Antibody recognition of the ribonuclease P protein

The target is the protein component of ribonuclease P from Enterobacterales, part of the enzyme that trims the 5′ ends of precursor transfer RNAs. The site spans strands, loops and neighbouring helices, mixing aromatic and aliphatic side chains with polar and charged ones. The binder is an antibody Fv. Every structure and binding outcome here is a computed prediction, with no experimental measurement behind it.

Target sequence: MINLAFPRKLRLLTSNDFRSVFKNHHQFGGMQDIIIISRLNTLGHPRLGFTIAKKYIKKAHERNRIKRLIRESFRLKQHNLLTMDFIVFTKKDFTQINNHTIIEILDKVWNDHYRR

Starting design: VH: QVQLVQSGAEVKKPGASVKVSCKASGYTFRDYGIEWVRQAPRQGLEWMGEIILKVGLIRLNQKFKDRVTMTRDTSTSTVYMELSSLRSEDTAVYYCARIGPGGSVSYWGQGTLVTVSS VL: DIVMTQTPLSLSVTPGQPASISCRSSQSLPEIFGITLLYWYLHKPGQPPQLLIYEASKRGSGVPDRFSGSGSGTDFTLKISRVEAEDVGVYYCMQSLLGPRTFGGGTKVEIK

This is the structural model for those sequences.
Amino acid sequence: MINLAFPRKLRLLTSNDFRSVFKNHHQFGGMQDIIIISRLNTLGHPRLGFTIAKKYIKKAHERNRIKRLIRESFRLKQHNLLTMDFIVFTKKDFTQINNHTIIEILDKVWNDHYRR
Amino acid sequence: QVQLVQSGAEVKKPGASVKVSCKASGYTFRDYGIEWVRQAPRQGLEWMGEIILKVGLIRLNQKFKDRVTMTRDTSTSTVYMELSSLRSEDTAVYYCARIGPGGSVSYWGQGTLVTVSS
Amino acid sequence: DIVMTQTPLSLSVTPGQPASISCRSSQSLPEIFGITLLYWYLHKPGQPPQLLIYEASKRGSGVPDRFSGSGSGTDFTLKISRVEAEDVGVYYCMQSLLGPRTFGGGTKVEIK
Repeated sequence: MINLAFPRKLRLLTSNDFRSVFKNHHQFGGMQDIIIISRLNTLGHPRLGFTIAKKYIKKAHERNRIKRLIRESFRLKQHNLLTMDFIVFTKKDFTQINNHTIIEILDKVWNDHYRR
Repeated sequence: QVQLVQSGAEVKKPGASVKVSCKASGYTFRDYGIEWVRQAPRQGLEWMGEIILKVGLIRLNQKFKDRVTMTRDTSTSTVYMELSSLRSEDTAVYYCARIGPGGSVSYWGQGTLVTVSS
Repeated sequence: DIVMTQTPLSLSVTPGQPASISCRSSQSLPEIFGITLLYWYLHKPGQPPQLLIYEASKRGSGVPDRFSGSGSGTDFTLKISRVEAEDVGVYYCMQSLLGPRTFGGGTKVEIK
């Protein structure tokens, strides 16, 4: 049985974790509106962190929508991803973009980070 | 002491390929990526791509995606960049670099002049 | 691609006088956890580029304190408080937020 849960071990938890990834990143692209920053880890599995700035997405329910889409896309792909720590963030308002389009962007972003 | 040493200058004809080597020393080769940057005469710096050595992940500037190949040889701590279908505008100095994560330093090779002329 | 636009294209500076170089990005380079992925390099003829400023405002190792970086969003500045003869060369800003990494067009600094 393949486990697709999103437990704490798959999450970046501390500000030091986030700063370490950002300082030591291997940038793997992202679309103009959704950016991914990554760093190799030694954990044998990927981890996800994200930050959705209030200045770009004012309403909490919209931030939660974007967060949910990021988590879901990562959760479903976790076993195919390189063993890296990932930070996903936005620098633009996504309230005018539907879920399907955001998922397509995320799928393309994750595809560059698959195991081979 | 970190050092990146590149292969020597080359003269090529249009349509040929060139393969530039970059030998690393003074650090654990697999723990870092190597990037390639070029500068044509009287032009600025242009990023060509990178290879993340531990996982073999290659990221290319889309401008070059069909013409650039990057490979590695862990046994000699050497990275290679091959540019094919050369044109006169590919005449440039090609640098390999370890542009450090978190880094207060960057390490660059000495540069390799590639001249494309008929 | 993120376009980095530098001004001026060249500076002629009397030794000991200040210099200021501007870099504008076509897209915002956000600060996240105090980190902005904006860099400054000095490229002297016959030498490889050398790092001056990382994370928009931090001096690289061995870089004199006469160099300082500042800015946020789309607007960044490199300042040299007192230009010296060894500072001659072409200065480049570079963003590392999105691939491809992109450099500004360069600012040539000369002593007059």

Numbering runs sequentially along each chain, without an antibody scheme. Initially, light-chain CDR-L1 lies against target Phe18, Arg19, Phe22, Lys23 and Phe89, while heavy-chain CDR-H2 meets target His26, Leu40 and Leu82. Each round modifies the template, the best design so far.

1. In the computational screen, light-chain Pro30 to Tyr with Gly99 to Thr is predicted to weaken binding. The proline grazes target Tyr56 and Phe89, and the glycine has no stable partner. The variant cannot be placed reliably, so its contacts are unknown. Both original residues have unusual backbone preferences, which makes altered loop shape a possible cause.

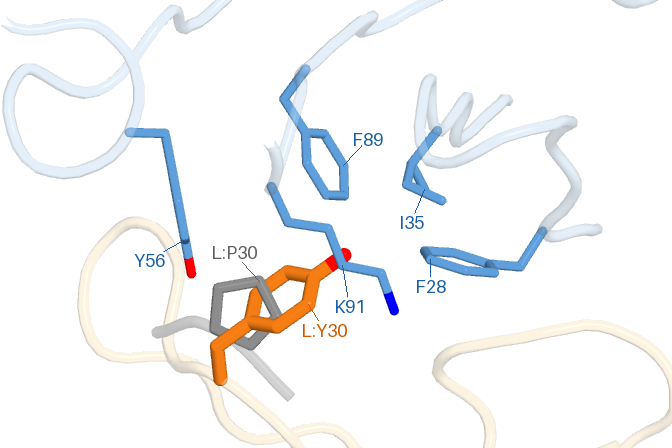
Light-chain Pro30 to Tyr is shown near target Tyr56, Phe89 and Lys91, with the old side chain gray, the new one orange and target residues blue. Only one of the repeated predictions is pictured each time, with dashes for its possible hydrogen bonds; only those that persist from model to model count as bonds in the text.

2. Due to heavy-chain Gly102 to Ala and light-chain Ile35 to Leu, the modelled interaction is undermined. In the template, the glycine backbone hydrogen-bonds to target Asn24, and the isoleucine rests on target Arg19, Phe22 and Lys23. Although both replacements are conservative, no dependable structure emerges to explain the loss.

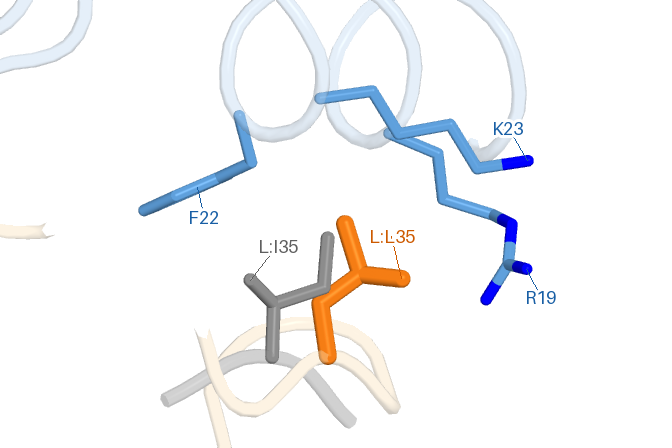
Light-chain Ile35 to Leu is shown beside target Arg19, Phe22 and Lys23.

3. Compared with the template, the binder carrying light-chain Phe33 to Asp and Ile35 to Trp shows a predicted loss of affinity. The phenylalanine originally contacts target Phe18, its backbone bonding to target Arg19. The new arrangement is uncertain, but a charge beside target Phe18 or extra bulk beside target Phe22 could be costly.

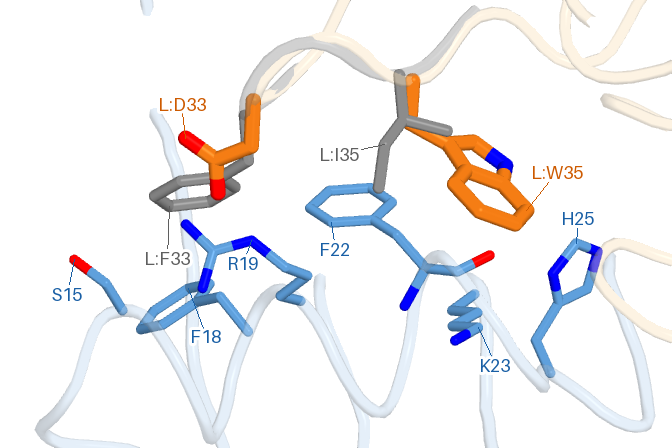
Light-chain Phe33 to Asp and Ile35 to Trp appear with target Phe18, Arg19, Phe22 and Lys23.

4. With light-chain Ser96 to Asp, the binder is expected to hold the target about as firmly. The serine's hydrogen bonds to target His25 disappear, and the aspartate only brushes target Phe28. New packing between light-chain Phe33 and target Ile87 may compensate. The template keeps serine.

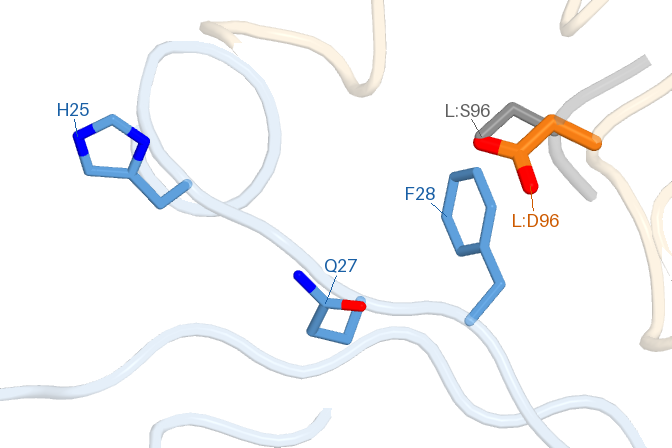
Light-chain Ser96 to Asp is shown near target His25, Gln27 and Phe28.

5. For the variant with light-chain Gln27 to His and Ile35 to Met, predicted engagement fades. The pair removes a glutamine hydrogen-bonded to target Lys91 and puts a flexible side chain in place of the branched one at target Phe22. Without a trustworthy model of the complex, the cause remains open.

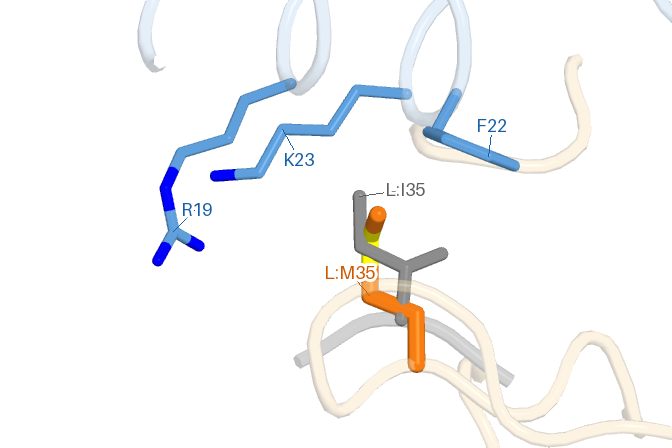
Light-chain Ile35 to Met appears beside target Arg19, Phe22 and Lys23.

6. In the screen, light-chain Phe33 to Ala with Leu37 to Phe is predicted to weaken binding. Alanine offers target Phe18 little surface, while phenylalanine may crowd the leucine's place against target Phe22 and His25. Both explanations are tentative because the variant's placement is unresolved. The starting design remains the template.

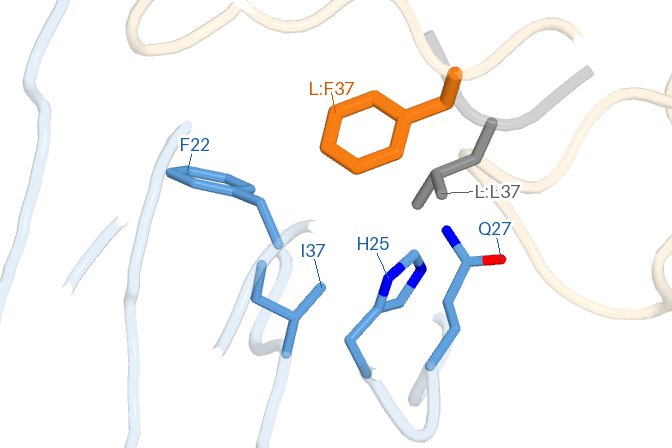
Light-chain Leu37 to Phe is shown with target Phe22, His25, Gln27 and Ile37.

7. Due to light-chain Phe33 to Ile, the modelled interaction is greatly reinforced. The position gives up its backbone bond to target Arg19 but keeps target Phe18 and adds target Phe22 and Thr51. A compact, branched hydrophobe apparently fits here better than a flat ring. Elsewhere, light-chain Ile32 gains target Ile37, and target Lys23 parts from light-chain Ile35 and the like-charged light-chain Lys58. A backbone bond between heavy-chain Gly103 and target Lys23 replaces that between heavy-chain Gly102 and target Asn24. This variant becomes the template.

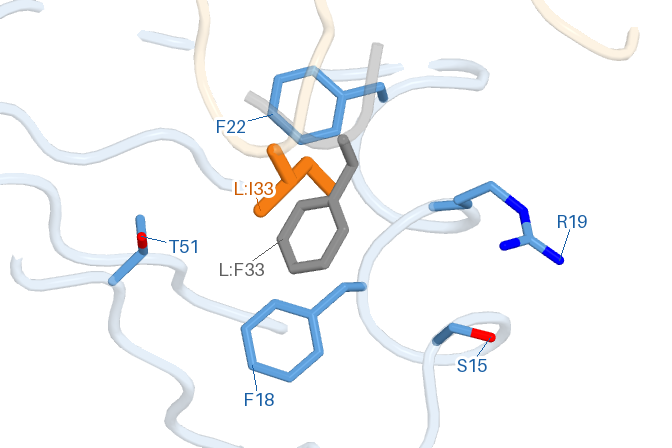
Light-chain Phe33 to Ile is shown among target Phe18, Arg19, Phe22 and Thr51.

8. Compared with the template, the binder carrying light-chain Glu55 to Gln shows essentially no change in predicted affinity. Either side chain merely skims target Phe22, suggesting that the charge matters little. The bond between heavy-chain Gly103 and target Lys23 disappears without evident cost. The template is unchanged.

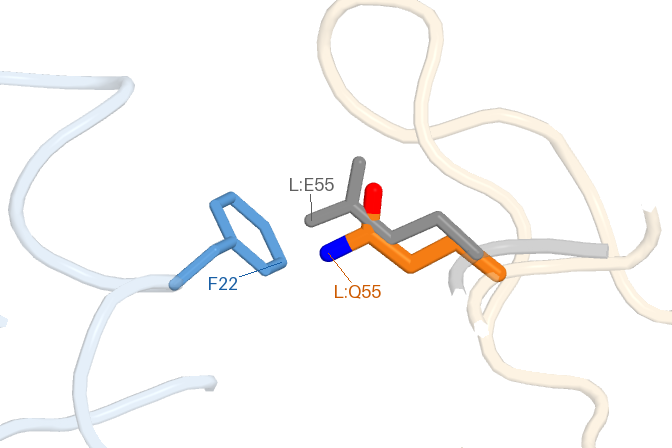
Light-chain Glu55 to Gln appears near target Phe22.

9. With heavy-chain Val55 to Ala and Gly103 to Ser, the binder is expected to hold the target more firmly. Alanine keeps target Leu82 but releases target Leu40, and serine exchanges the backbone bond to target Lys23 for a faint contact with target Asn24. Light-chain Ile33 loses target Thr51. Heavy-chain Pro101, however, gains packing and a backbone hydrogen bond with target His25, so the benefit may come from a resettled CDR-H3. Neither replacement can be credited alone, and both enter the template.

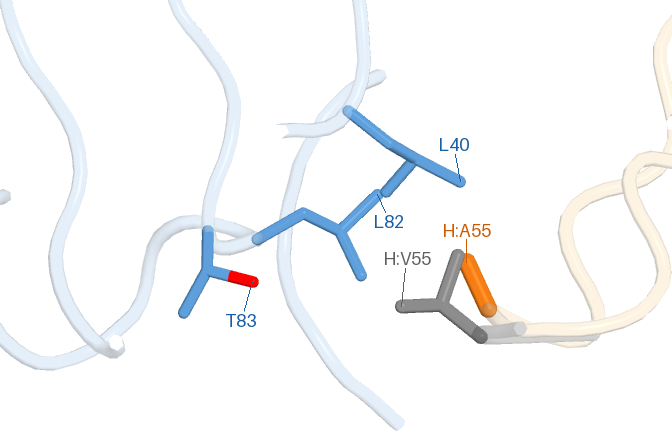
Heavy-chain Val55 to Ala is shown beside target Leu40, Leu82 and Thr83.

10. For the variant with light-chain Ile32 to Tyr and Leu37 to Tyr, predicted engagement fades sharply. Both aliphatic residues lie against target Phe22, and the isoleucine also meets target Ile37 and Phe89. No reliable complex results; plausibly, the larger, hydroxyl-bearing rings cannot both fit this hydrophobic patch. The template stands.

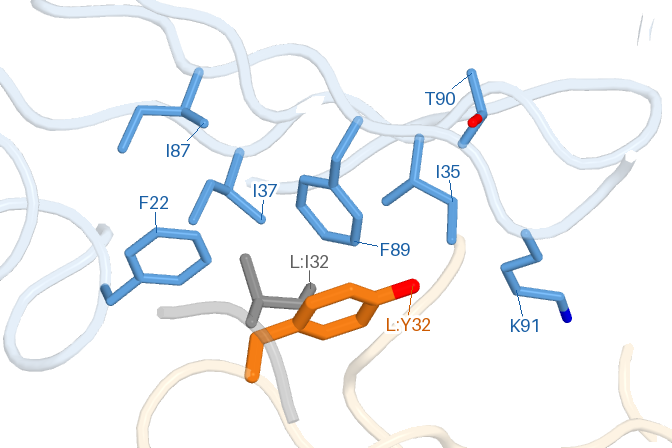
Light-chain Ile32 to Tyr appears among target Phe22, Ile37, Ile87 and Phe89.

11. In the screen, heavy-chain Leu57 to Pro with light-chain Pro30 to Leu is predicted to weaken binding greatly. Heavy-chain packing against target Leu82 dwindles to a graze, while the light-chain position shifts from target Phe89 to target Tyr56 and Lys91. Heavy-chain Pro101 loses its bond to target His25. Adding one proline and removing another may distort both loops, and neither change is kept.

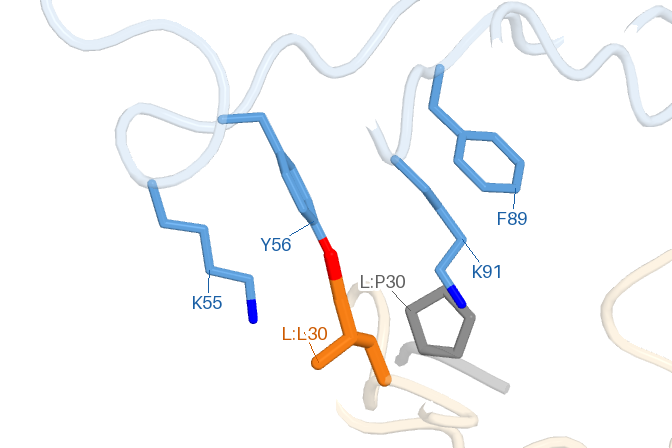
Light-chain Pro30 to Leu is shown near target Tyr56, Phe89 and Lys91.

12. Due to light-chain Leu98 to Asp, the modelled interaction is severely undermined. Leucine lightly touches target Gln32 and Ile35. Aspartate forms a salt bridge with target Lys91, but sits against hydrophobic target Ile35 and near negatively charged target Asp33. Repulsion and the cost of stripping water from a carboxylate probably outweigh the bridge. The bond from heavy-chain Pro101 to target His25 also breaks. Leucine stays.

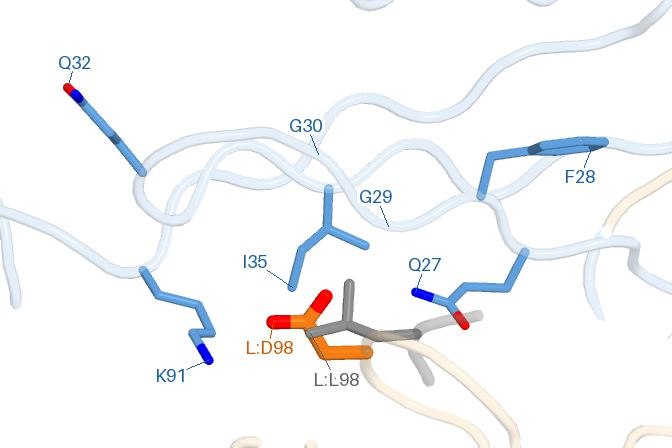
Light-chain Leu98 to Asp appears with target Gln32, Ile35 and Lys91.

13. Compared with the template, the binder carrying light-chain Gln27 to Tyr and Glu55 to Gln shows a predicted gain in affinity. Where glutamine scarcely reaches target Lys91, tyrosine lies against both that lysine and target Asp33, hydrogen-bonding to the latter. Light-chain position 55 still only skims target Phe22, and its replacement alone is neutral on the round 8 template, so tyrosine is the likelier contributor. Heavy-chain Ile52 and Pro101 lose target Leu40 and His25, respectively. Both replacements are carried forward.

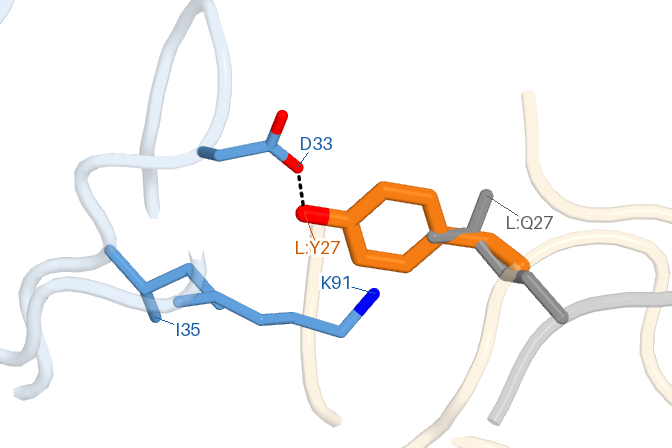
Light-chain Gln27 to Tyr is shown beside target Asp33, Ile35 and Lys91.

14. With heavy-chain Arg59 to Met and Ile99 to Val, the binder is expected to hold the target far less firmly. Methionine contacts target Phe28 but forfeits arginine's hydrogen bond to the backbone of target Asp112. The shorter valine loosens the packing against target Asn24. These losses seem to outweigh gains elsewhere, including a hydrogen bond from heavy-chain Glu50 to target His26. The pair is dropped.

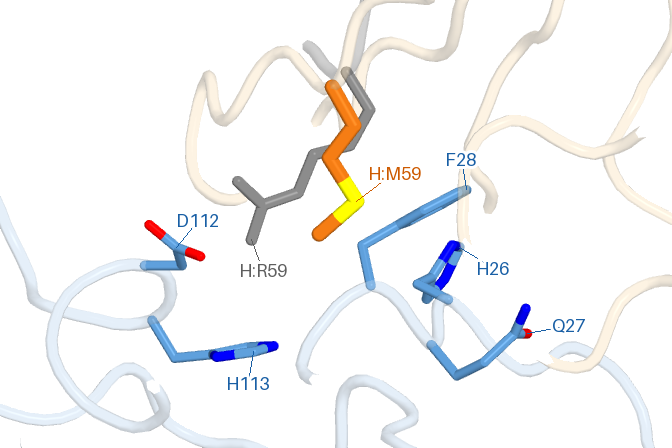
Heavy-chain Arg59 to Met appears near target His26, Phe28 and Asp112.

15. For the variant with heavy-chain Ser103 to Arg and light-chain Ser96 to Gly, predicted engagement fades markedly. In the current template, the heavy-chain serine hydrogen-bonds to the backbone of target Lys23 and to both backbone and side chain of target His25. Arginine, perhaps too long for that niche, lies instead against target His26 and Phe28. The light-chain position keeps only its slight contact with target Phe28, and light-chain Leu37 loses target Phe22. Both serines stay.

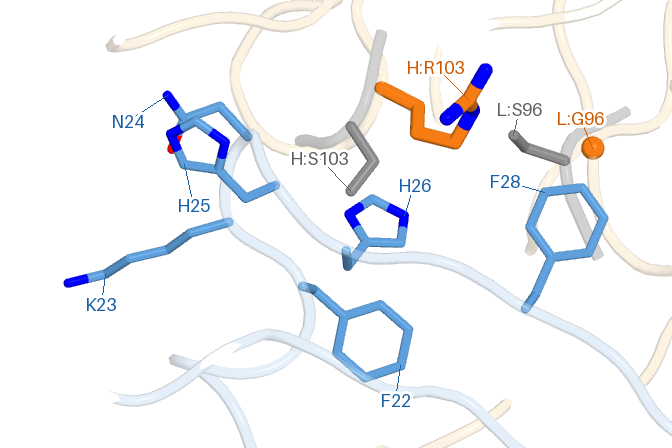
Heavy-chain Ser103 to Arg and light-chain Ser96 to Gly are shown with target Lys23, His25, His26 and Phe28.

16. In the screen, light-chain Ser28 to Gly with Pro30 to Ile is predicted to weaken binding greatly. Glycine loses the serine's backbone bond to target Lys91, although isoleucine retains target Phe89 and Lys91 and adds target Tyr56. The heavy chain also gains contacts, so contacts alone explain the result poorly. A more flexible CDR-L1 may be responsible. The template is retained.

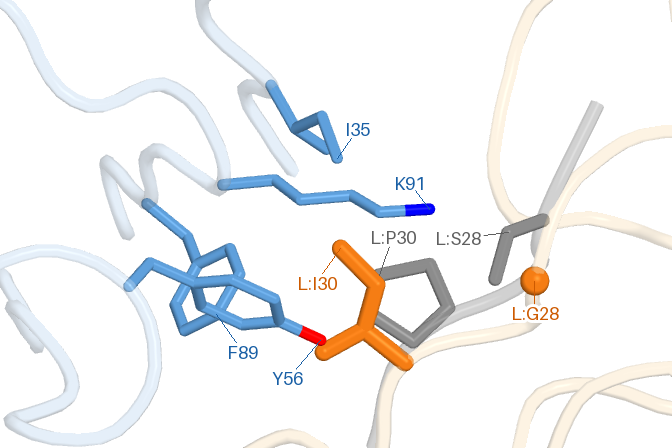
Light-chain Ser28 to Gly and Pro30 to Ile appear near target Tyr56, Phe89 and Lys91.

The best design is that of round 13, predicted to bind far better than the starting antibody. It carries heavy-chain Val55 to Ala and Gly103 to Ser, with light-chain Gln27 to Tyr, Phe33 to Ile and Glu55 to Gln.

Final design: VH: QVQLVQSGAEVKKPGASVKVSCKASGYTFRDYGIEWVRQAPRQGLEWMGEIILKAGLIRLNQKFKDRVTMTRDTSTSTVYMELSSLRSEDTAVYYCARIGPGSSVSYWGQGTLVTVSS VL: DIVMTQTPLSLSVTPGQPASISCRSSYSLPEIIGITLLYWYLHKPGQPPQLLIYQASKRGSGVPDRFSGSGSGTDFTLKISRVEAEDVGVYYCMQSLLGPRTFGGGTKVEIK

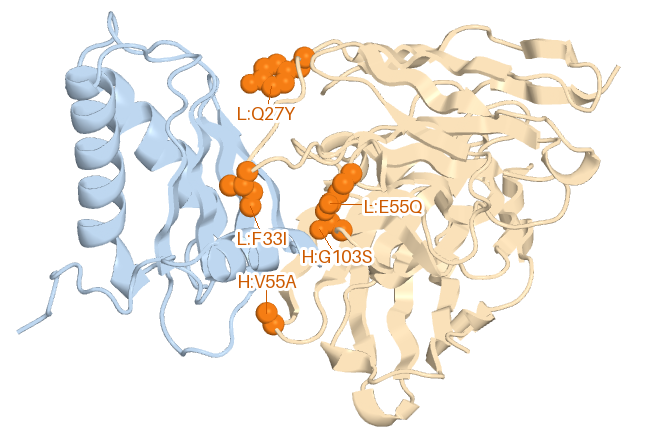
The final complex shows the target in pale blue and the binder in pale orange, with side chains that differ from the start as orange spheres.

Against this target, the predictions favor medium-sized aliphatic side chains over the aromatic patch of target Phe18, Phe22 and Phe89. Light-chain Ile32, Ile33, Ile35 and Leu37 supply them, with the clearest evidence for light-chain Ile33. Around that patch, they favor hydrogen-bonding partners: light-chain Tyr27 at target Asp33, the light-chain Ser28 backbone at target Lys91, the small heavy-chain Ser103 at target Lys23 and His25, and heavy-chain Arg59 at target Asp112. Heavy-chain Ala55 and Leu57 provide nonpolar cover for target Leu40 and Leu82 in the final model.

The predictions disfavor an acid at light-chain position 98, even one that makes a salt bridge. Less directly, since the evidence comes from paired replacements, they argue against aromatic bulk around target Phe22, a long side chain at heavy-chain position 103, proline at heavy-chain position 57 and the loss of light-chain Pro30.